# Changing an antibody Fv against an HTH cro/C1-type domain-containing protein

Our target was an HTH cro/C1-type domain-containing protein: MSKIIEDIRDDLAALHDAGAVGKVTLREFDSLCPPPVRDLDATDIRRLRESLNFSQPVFALHLHTTASTVRKWEQGQTRPTGPALKLLNLIADKGLQAIL

The starting antibody Fv, with heavy (HC) and light (LC) chains each numbered sequentially, was: VH: QVQLVQSGAEVKKPGASVKVSCKASGYTFTFGFINWVRQAPGQGLEWMGDIITNSGITQYDKKFQGRVTMTRDTSISTAYMELSRLRSDDTAVYYCARSPILDFVGYSMNVWGQGTTVTVSS VL: DIQMTQSPSFLSASVGDRVTITCRASQGISNRLAWYQQKPEKAPKRLIYAADNLQSGVPSRFSGSGSGTEFTLTISSLQPEDFATYYCQQVKGDHRTFGQGTKLEIK

All the structures and binding outcomes here were computed rather than measured.

## Trial 1: LC Asp94Thr

We began in CDR-L3, where LC Asp94 formed a salt bridge with the target's Arg46. With the change to threonine, predicted binding stayed about level, so the starting design remained the running best.

The threonine only brushed target Thr43 and Arg46. A salt bridge had gone at little apparent cost, which suggested that this particular pair contributed little overall.

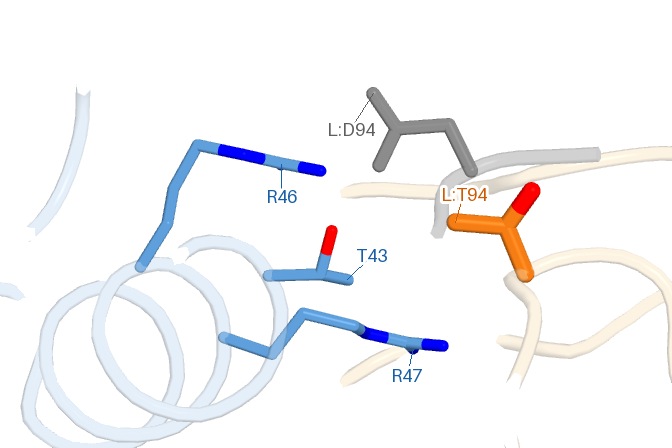
LC Asp94Thr, with the old side chain in gray, the new one in orange, and target Thr43, Arg46 and Arg47 in blue. Each close-up shows one of several predicted models, with close polar atoms joined by dashes; only those that persist from model to model count as bonds in the text.

## Trial 2: LC Arg32Trp

Over in CDR-L1, LC Arg32 made a salt bridge with target Asp44. The binder with tryptophan here was predicted to be a weaker hit than the running best, and the arginine stayed.

The variant could not be placed reliably on the target, so we had no new contacts to inspect. Plausibly, a bulky, neutral ring was a poor substitute for a positive charge beside an aspartate.

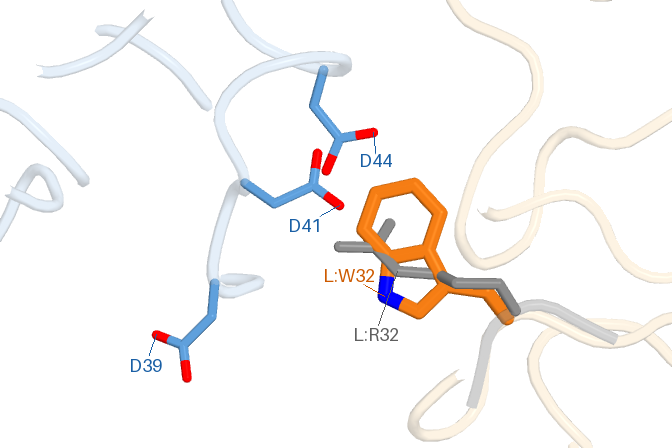
LC Arg32Trp, laid onto the earlier design's pose, with target Asp39, Asp41 and Asp44.

## Trial 3: HC Ser55Arg and LC Arg32Lys

Here two changes came together. HC Ser55 in CDR-H2, which grazed target Glu50 and Asn53, became arginine, while LC Arg32, the partner of target Asp44, became lysine. Relative to the running best, the pair made the modelled interaction weaker, and neither was kept.

No dependable pose emerged. Lysine preserved the charge but lacked arginine's reach and broad hydrogen-bonding group, while the new arginine may have crowded CDR-H2. Either could have been responsible.

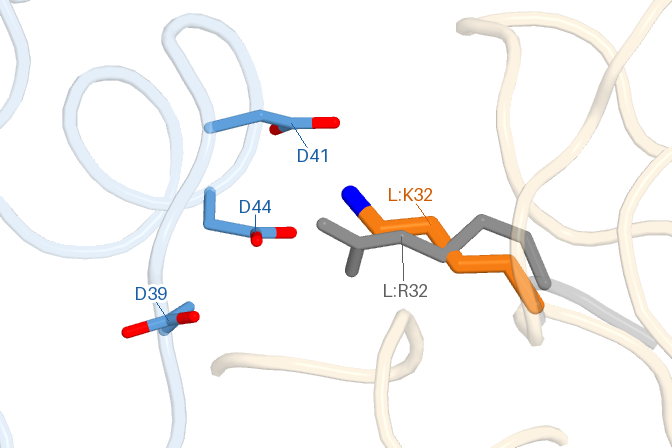
LC Arg32Lys, superimposed on the earlier design's pose, with target Asp39, Asp41 and Asp44.

## Trial 4: LC Arg32Ile

Next, LC Arg32, still paired with target Asp44, was changed to a branched, hydrophobic isoleucine. This was expected to weaken the complex, so the running best stood.

The binding geometry was again uncertain. Isoleucine offered neither a charge nor a side-chain hydrogen bond, and so probably left the target's carboxylate without a partner.

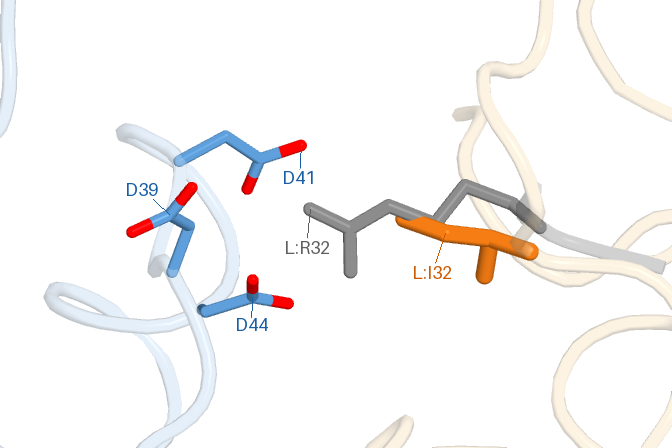
LC Arg32Ile, laid onto the earlier design's pose, beside target Asp39, Asp41 and Asp44.

## Trial 5: HC Asn54Arg and HC Pro100Ser

HC Asn54 in CDR-H2 hydrogen-bonded to the backbone of target Ser51, whereas HC Pro100 in CDR-H3 had no lasting contact with the target. Arginine at 54 and serine at 100 were evaluated together, and the result was a looser predicted binder than the running best. Both were dropped.

Without a trustworthy pose, we could only speculate. Arginine might have fitted poorly in the asparagine's place, or losing the rigid proline might have loosened CDR-H3.

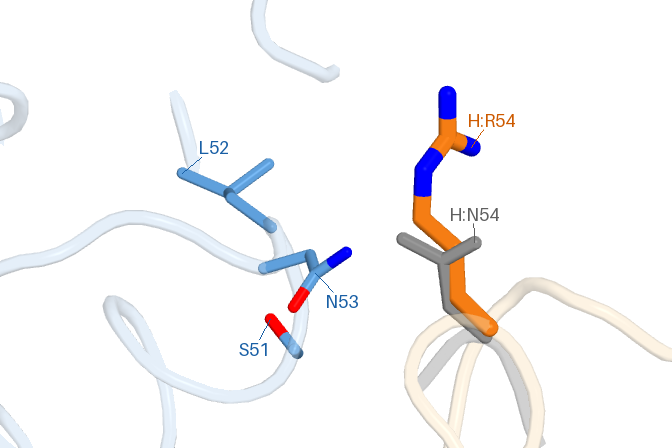
HC Asn54Arg with target Ser51, Leu52 and Asn53.

## Trial 6: HC Ile57Lys

Further along CDR-H2, HC Ile57 rested against target Glu50. Now, when it came to lysine at this position, computed binding stayed roughly where it was, and the change was not adopted.

The lysine still lay against Glu50 and added a salt bridge to it, but it also brought its positive charge near target Arg46. The attraction and repulsion may have roughly cancelled.

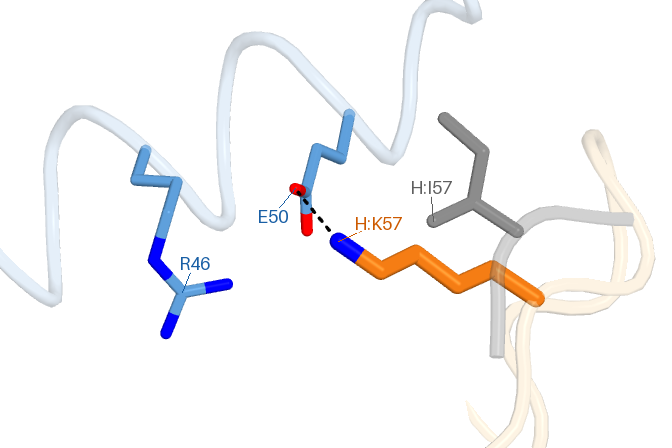
HC Ile57Lys with target Arg46 and Glu50.

## Trial 7: HC Phe33Gln and LC Arg96Glu

This trial centred on the target's Arg47. HC Phe33 in CDR-H1 leaned against it, and LC Arg96 in CDR-L3 held a like charge close by. Given glutamine and glutamate in their respective places, predicted binding dropped, and both original residues stayed.

On paper, the glutamate should have relieved a repulsion, but there was no reliable structure in which to check. Losing the aromatic face against Arg47 may have outweighed any benefit, or the glutamate may itself have been unwelcome. The trial could not separate these possibilities.

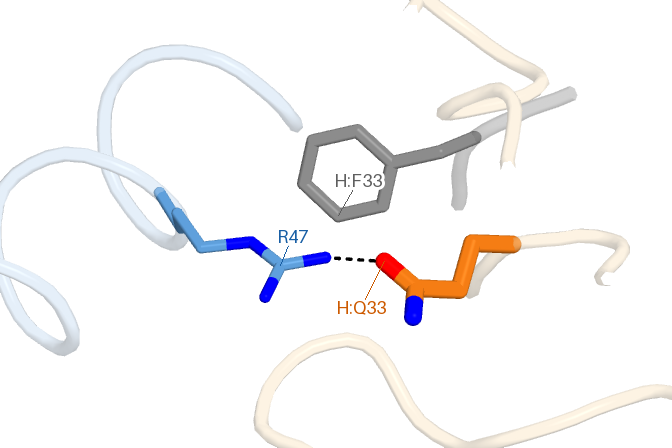
HC Phe33Gln with target Arg47.

## Trial 8: HC Asn54Leu and HC Leu102Lys

HC Asn54, with its hydrogen bond to the backbone of target Ser51, now became leucine. At the same time, HC Leu102 in CDR-H3, which sat against target Ala92, became lysine. The binder with both changes was predicted to be a stronger hit, and it became the running best.

HC Leu54 nestled against target Leu52 and Asn53. HC Lys102 made a backbone-mediated hydrogen bond with target Arg38, formed a backbone-to-backbone one with Ala92, and lay against Asp93. Nonpolar packing may have suited position 54, and a long, flexible, polar residue may have suited the surroundings of 102. Neither was tested alone, so the credit belonged to the pair.

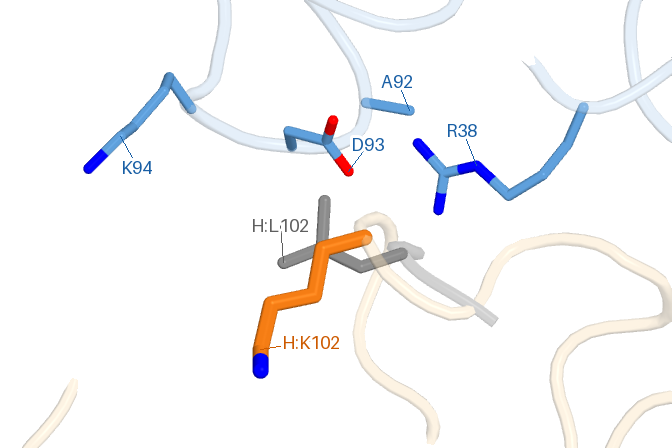
HC Leu102Lys with target Arg38, Ala92, Asp93 and Lys94.

## Trial 9: HC Ser108Thr

HC Ser108 in CDR-H3 made no consistent contact with the target. Relative to the running best, threonine made the predicted interaction neither clearly stronger nor weaker, so the serine stayed.

The threonine found no stable contact either, which probably explained why its extra methyl group mattered little. Elsewhere, a salt bridge that LC Arg32 made with target Asp41 in the running best disappeared, without an evident penalty.

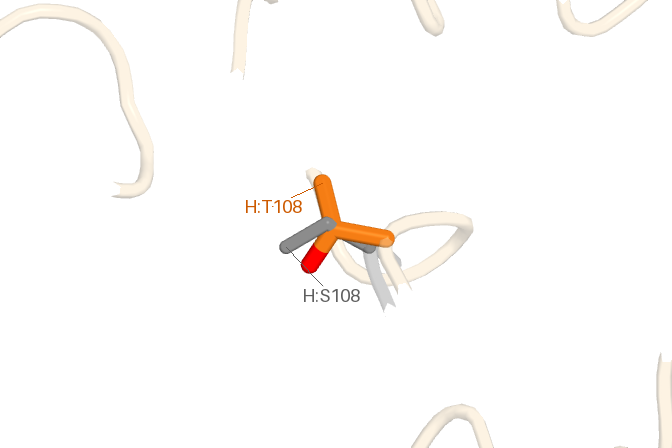
HC Ser108Thr, with the old binder laid onto the new pose and no target residue near enough to be drawn.

## Trial 10: HC Phe104His

HC Phe104 in CDR-H3 touched target Arg38, Leu40, Asn89 and Ala92, spanning a loop and a helix. Changing it to histidine was expected to weaken the complex, and the phenylalanine was retained.

How this variant sat on the target was unresolved. A reasonable inference was that the smaller, more polar ring could not reproduce phenylalanine's packing across those two parts of the target.

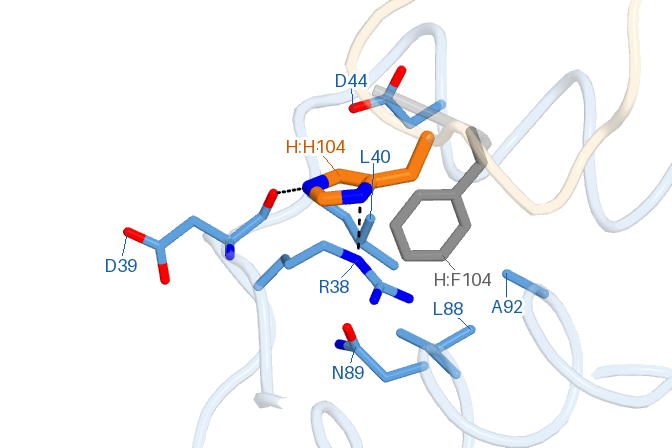
HC Phe104His among target Arg38, Asp39, Leu40, Asp44, Leu88, Asn89 and Ala92.

## Trial 11: HC Tyr107Phe

In the same CDR, HC Tyr107 hydrogen-bonded to the backbone of target Asp44 and pressed against both Asp44 and Arg47. Phenylalanine removed just its hydroxyl. With that change, modelled binding got better, and we had a new running best.

The hydrogen bond was gone, but the ring kept both packing partners and also reached target Leu48. It may have settled more snugly against the helix once it had no polar group to accommodate. The hydrogen bond had apparently been worth less than it looked.

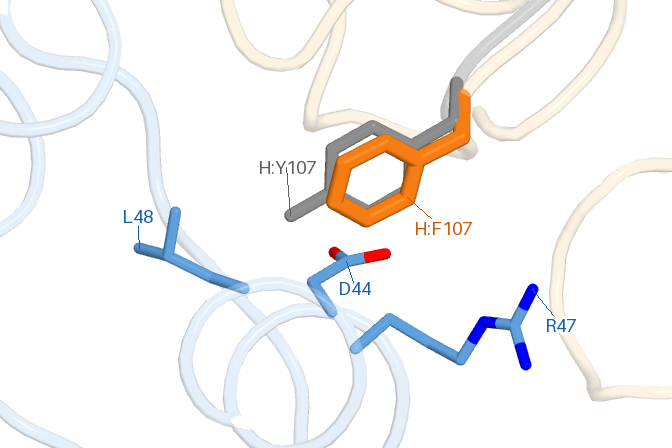
HC Tyr107Phe with target Asp44, Arg47 and Leu48.

## Trial 12: LC Arg32Tyr

By now, LC Arg32 formed salt bridges with target Asp41 and Asp44 and hydrogen-bonded to the backbone of Asp39. Tyrosine was evaluated in its place, and the resulting binder was predicted to be looser than the running best. The change was discarded.

The tyrosine lay against Asp41 and Asp44, hydrogen-bonding to Asp44 and to the backbone of Asp41. Elsewhere, HC Phe104 gained contact with target Leu48 as HC Phe107 lost it, and HC Val105 came away from target Arg38. Neutral contacts seemed unable to replace charge pairing in this acidic patch, in keeping with the tryptophan and isoleucine results.

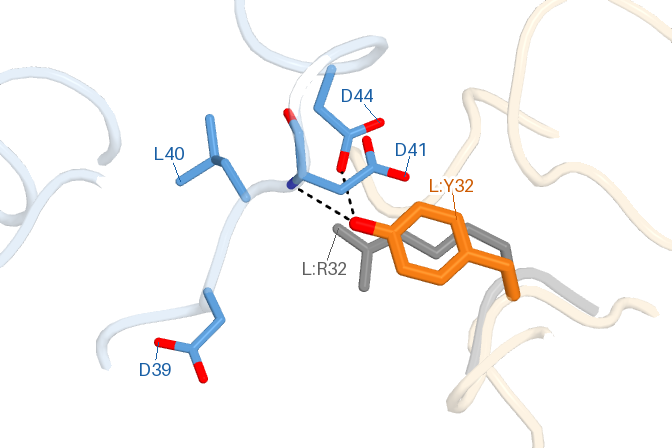
LC Arg32Tyr with target Asp39, Leu40, Asp41 and Asp44.

## Trial 13: HC Phe104Tyr

This change added a hydroxyl to HC Phe104, the ring lying among target Arg38, Leu40, Asn89 and Ala92. Computed binding fell, and the running best was unchanged.

The tyrosine held on to Leu40 and Ala92 but lost Arg38 and Asn89, while HC Phe107 lost target Leu48. HC Lys102 regained its backbone bond with target Ala92 and its contact with Asp93, both absent from the running best, but that evidently did not compensate. The hydroxyl probably displaced the ring. Together with the histidine result, this pointed to a site that preferred a plain nonpolar ring.

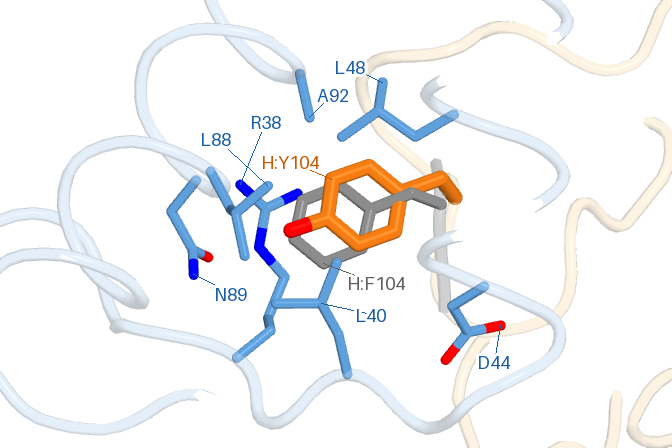
HC Phe104Tyr, with the old binder laid onto the new pose, among target Arg38, Leu40, Asp44, Leu48, Leu88, Asn89 and Ala92.

## Trial 14: HC Ile57Lys

HC Ile57 still rested on target Glu50, and lysine was tried again, now in a binder carrying HC Leu54, Lys102 and Phe107. This binder was a stronger predicted hit and took over as the running best.

As before, the lysine lay along Glu50 and formed a salt bridge with it, but this time the close approach to target Arg46 was absent. The intervening changes may have shifted the geometry enough to allow the attraction without the repulsion. The same change had fared differently in a different background.

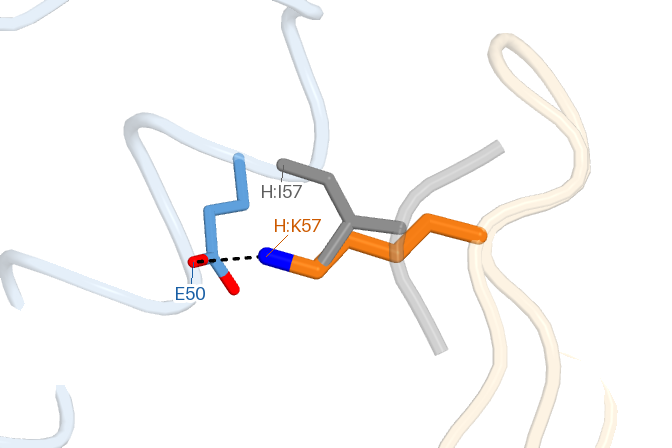
HC Ile57Lys with target Glu50.

## Trial 15: LC Lys92Asp

Back in CDR-L3, LC Lys92 formed a salt bridge with target Asp41, and aspartate reversed its charge. Relative to the running best, this made the predicted interaction weaker, so the lysine stayed.

The new carboxylate sat close to that of Asp41. Turning an attraction into a repulsion was the likely cause.

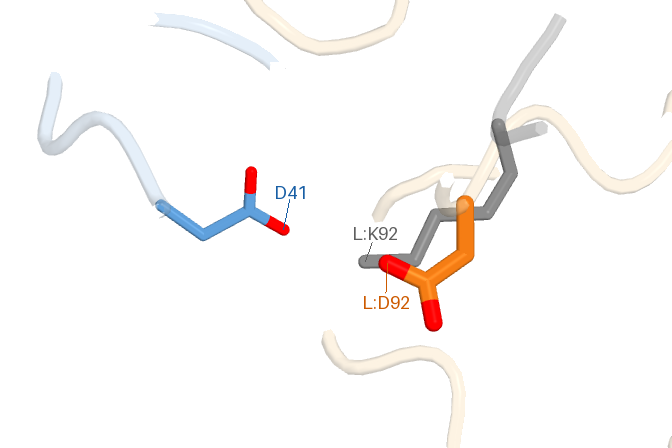
LC Lys92Asp with target Asp41.

## The design with HC Asn54Leu, Ile57Lys, Leu102Lys and Tyr107Phe

The overall best was the design from trial 14: VH: QVQLVQSGAEVKKPGASVKVSCKASGYTFTFGFINWVRQAPGQGLEWMGDIITLSGKTQYDKKFQGRVTMTRDTSISTAYMELSRLRSDDTAVYYCARSPIKDFVGFSMNVWGQGTTVTVSS VL: DIQMTQSPSFLSASVGDRVTITCRASQGISNRLAWYQQKPEKAPKRLIYAADNLQSGVPSRFSGSGSGTEFTLTISSLQPEDFATYYCQQVKGDHRTFGQGTKLEIK

It carried these four HC changes and an unchanged LC. It was predicted to bind far better than the start, although confidence in its modelled interface was only moderate.

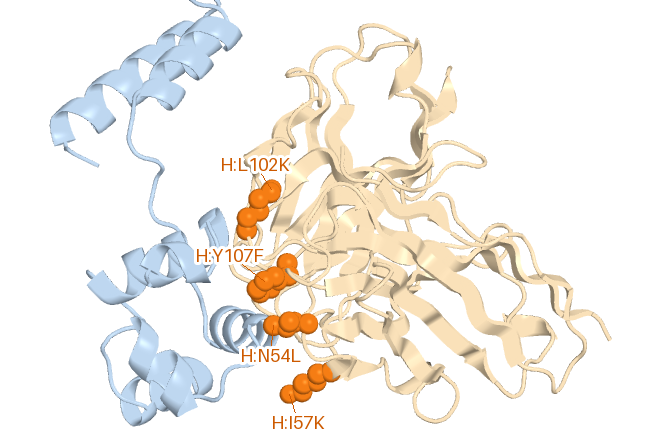
The whole final complex, with the target in pale blue, the binder in pale orange, and the side chains that differ from the start as orange spheres.

## What the predictions favored

So what did this target want? At its acidic patch around Asp39, Asp41 and Asp44, the predictions favored positive side chains, namely LC Arg32 and LC Lys92. Lysine at LC 32 was tried only alongside another change, so its adequacy remained open. Lysine was also favored at HC 57, opposite target Glu50, when it stayed clear of target Arg46.

In CDR-H3, the predictions favored nonpolar rings: HC Phe104 between the target's Arg38–Leu40 loop and the helix bearing Asn89 and Ala92, and HC Phe107 against target Asp44, Arg47 and Leu48. A hydrophobic HC Leu54 and a flexible HC Lys102 were favored as a pair. Target Arg47 was also met by the ring of HC Phe33 and the charge of HC Asp50, and target Ser51 by HC Ile52 and Ile101, though none of these was tested alone. Threonine at LC 94 or HC 108 made little difference.

The things to avoid, by these predictions, were neutral replacements at LC 32, a negative charge at LC 92, more polar rings at HC 104 or 107, and the combinations of HC Ser55Arg with LC Arg32Lys, HC Asn54Arg with HC Pro100Ser, and HC Phe33Gln with LC Arg96Glu.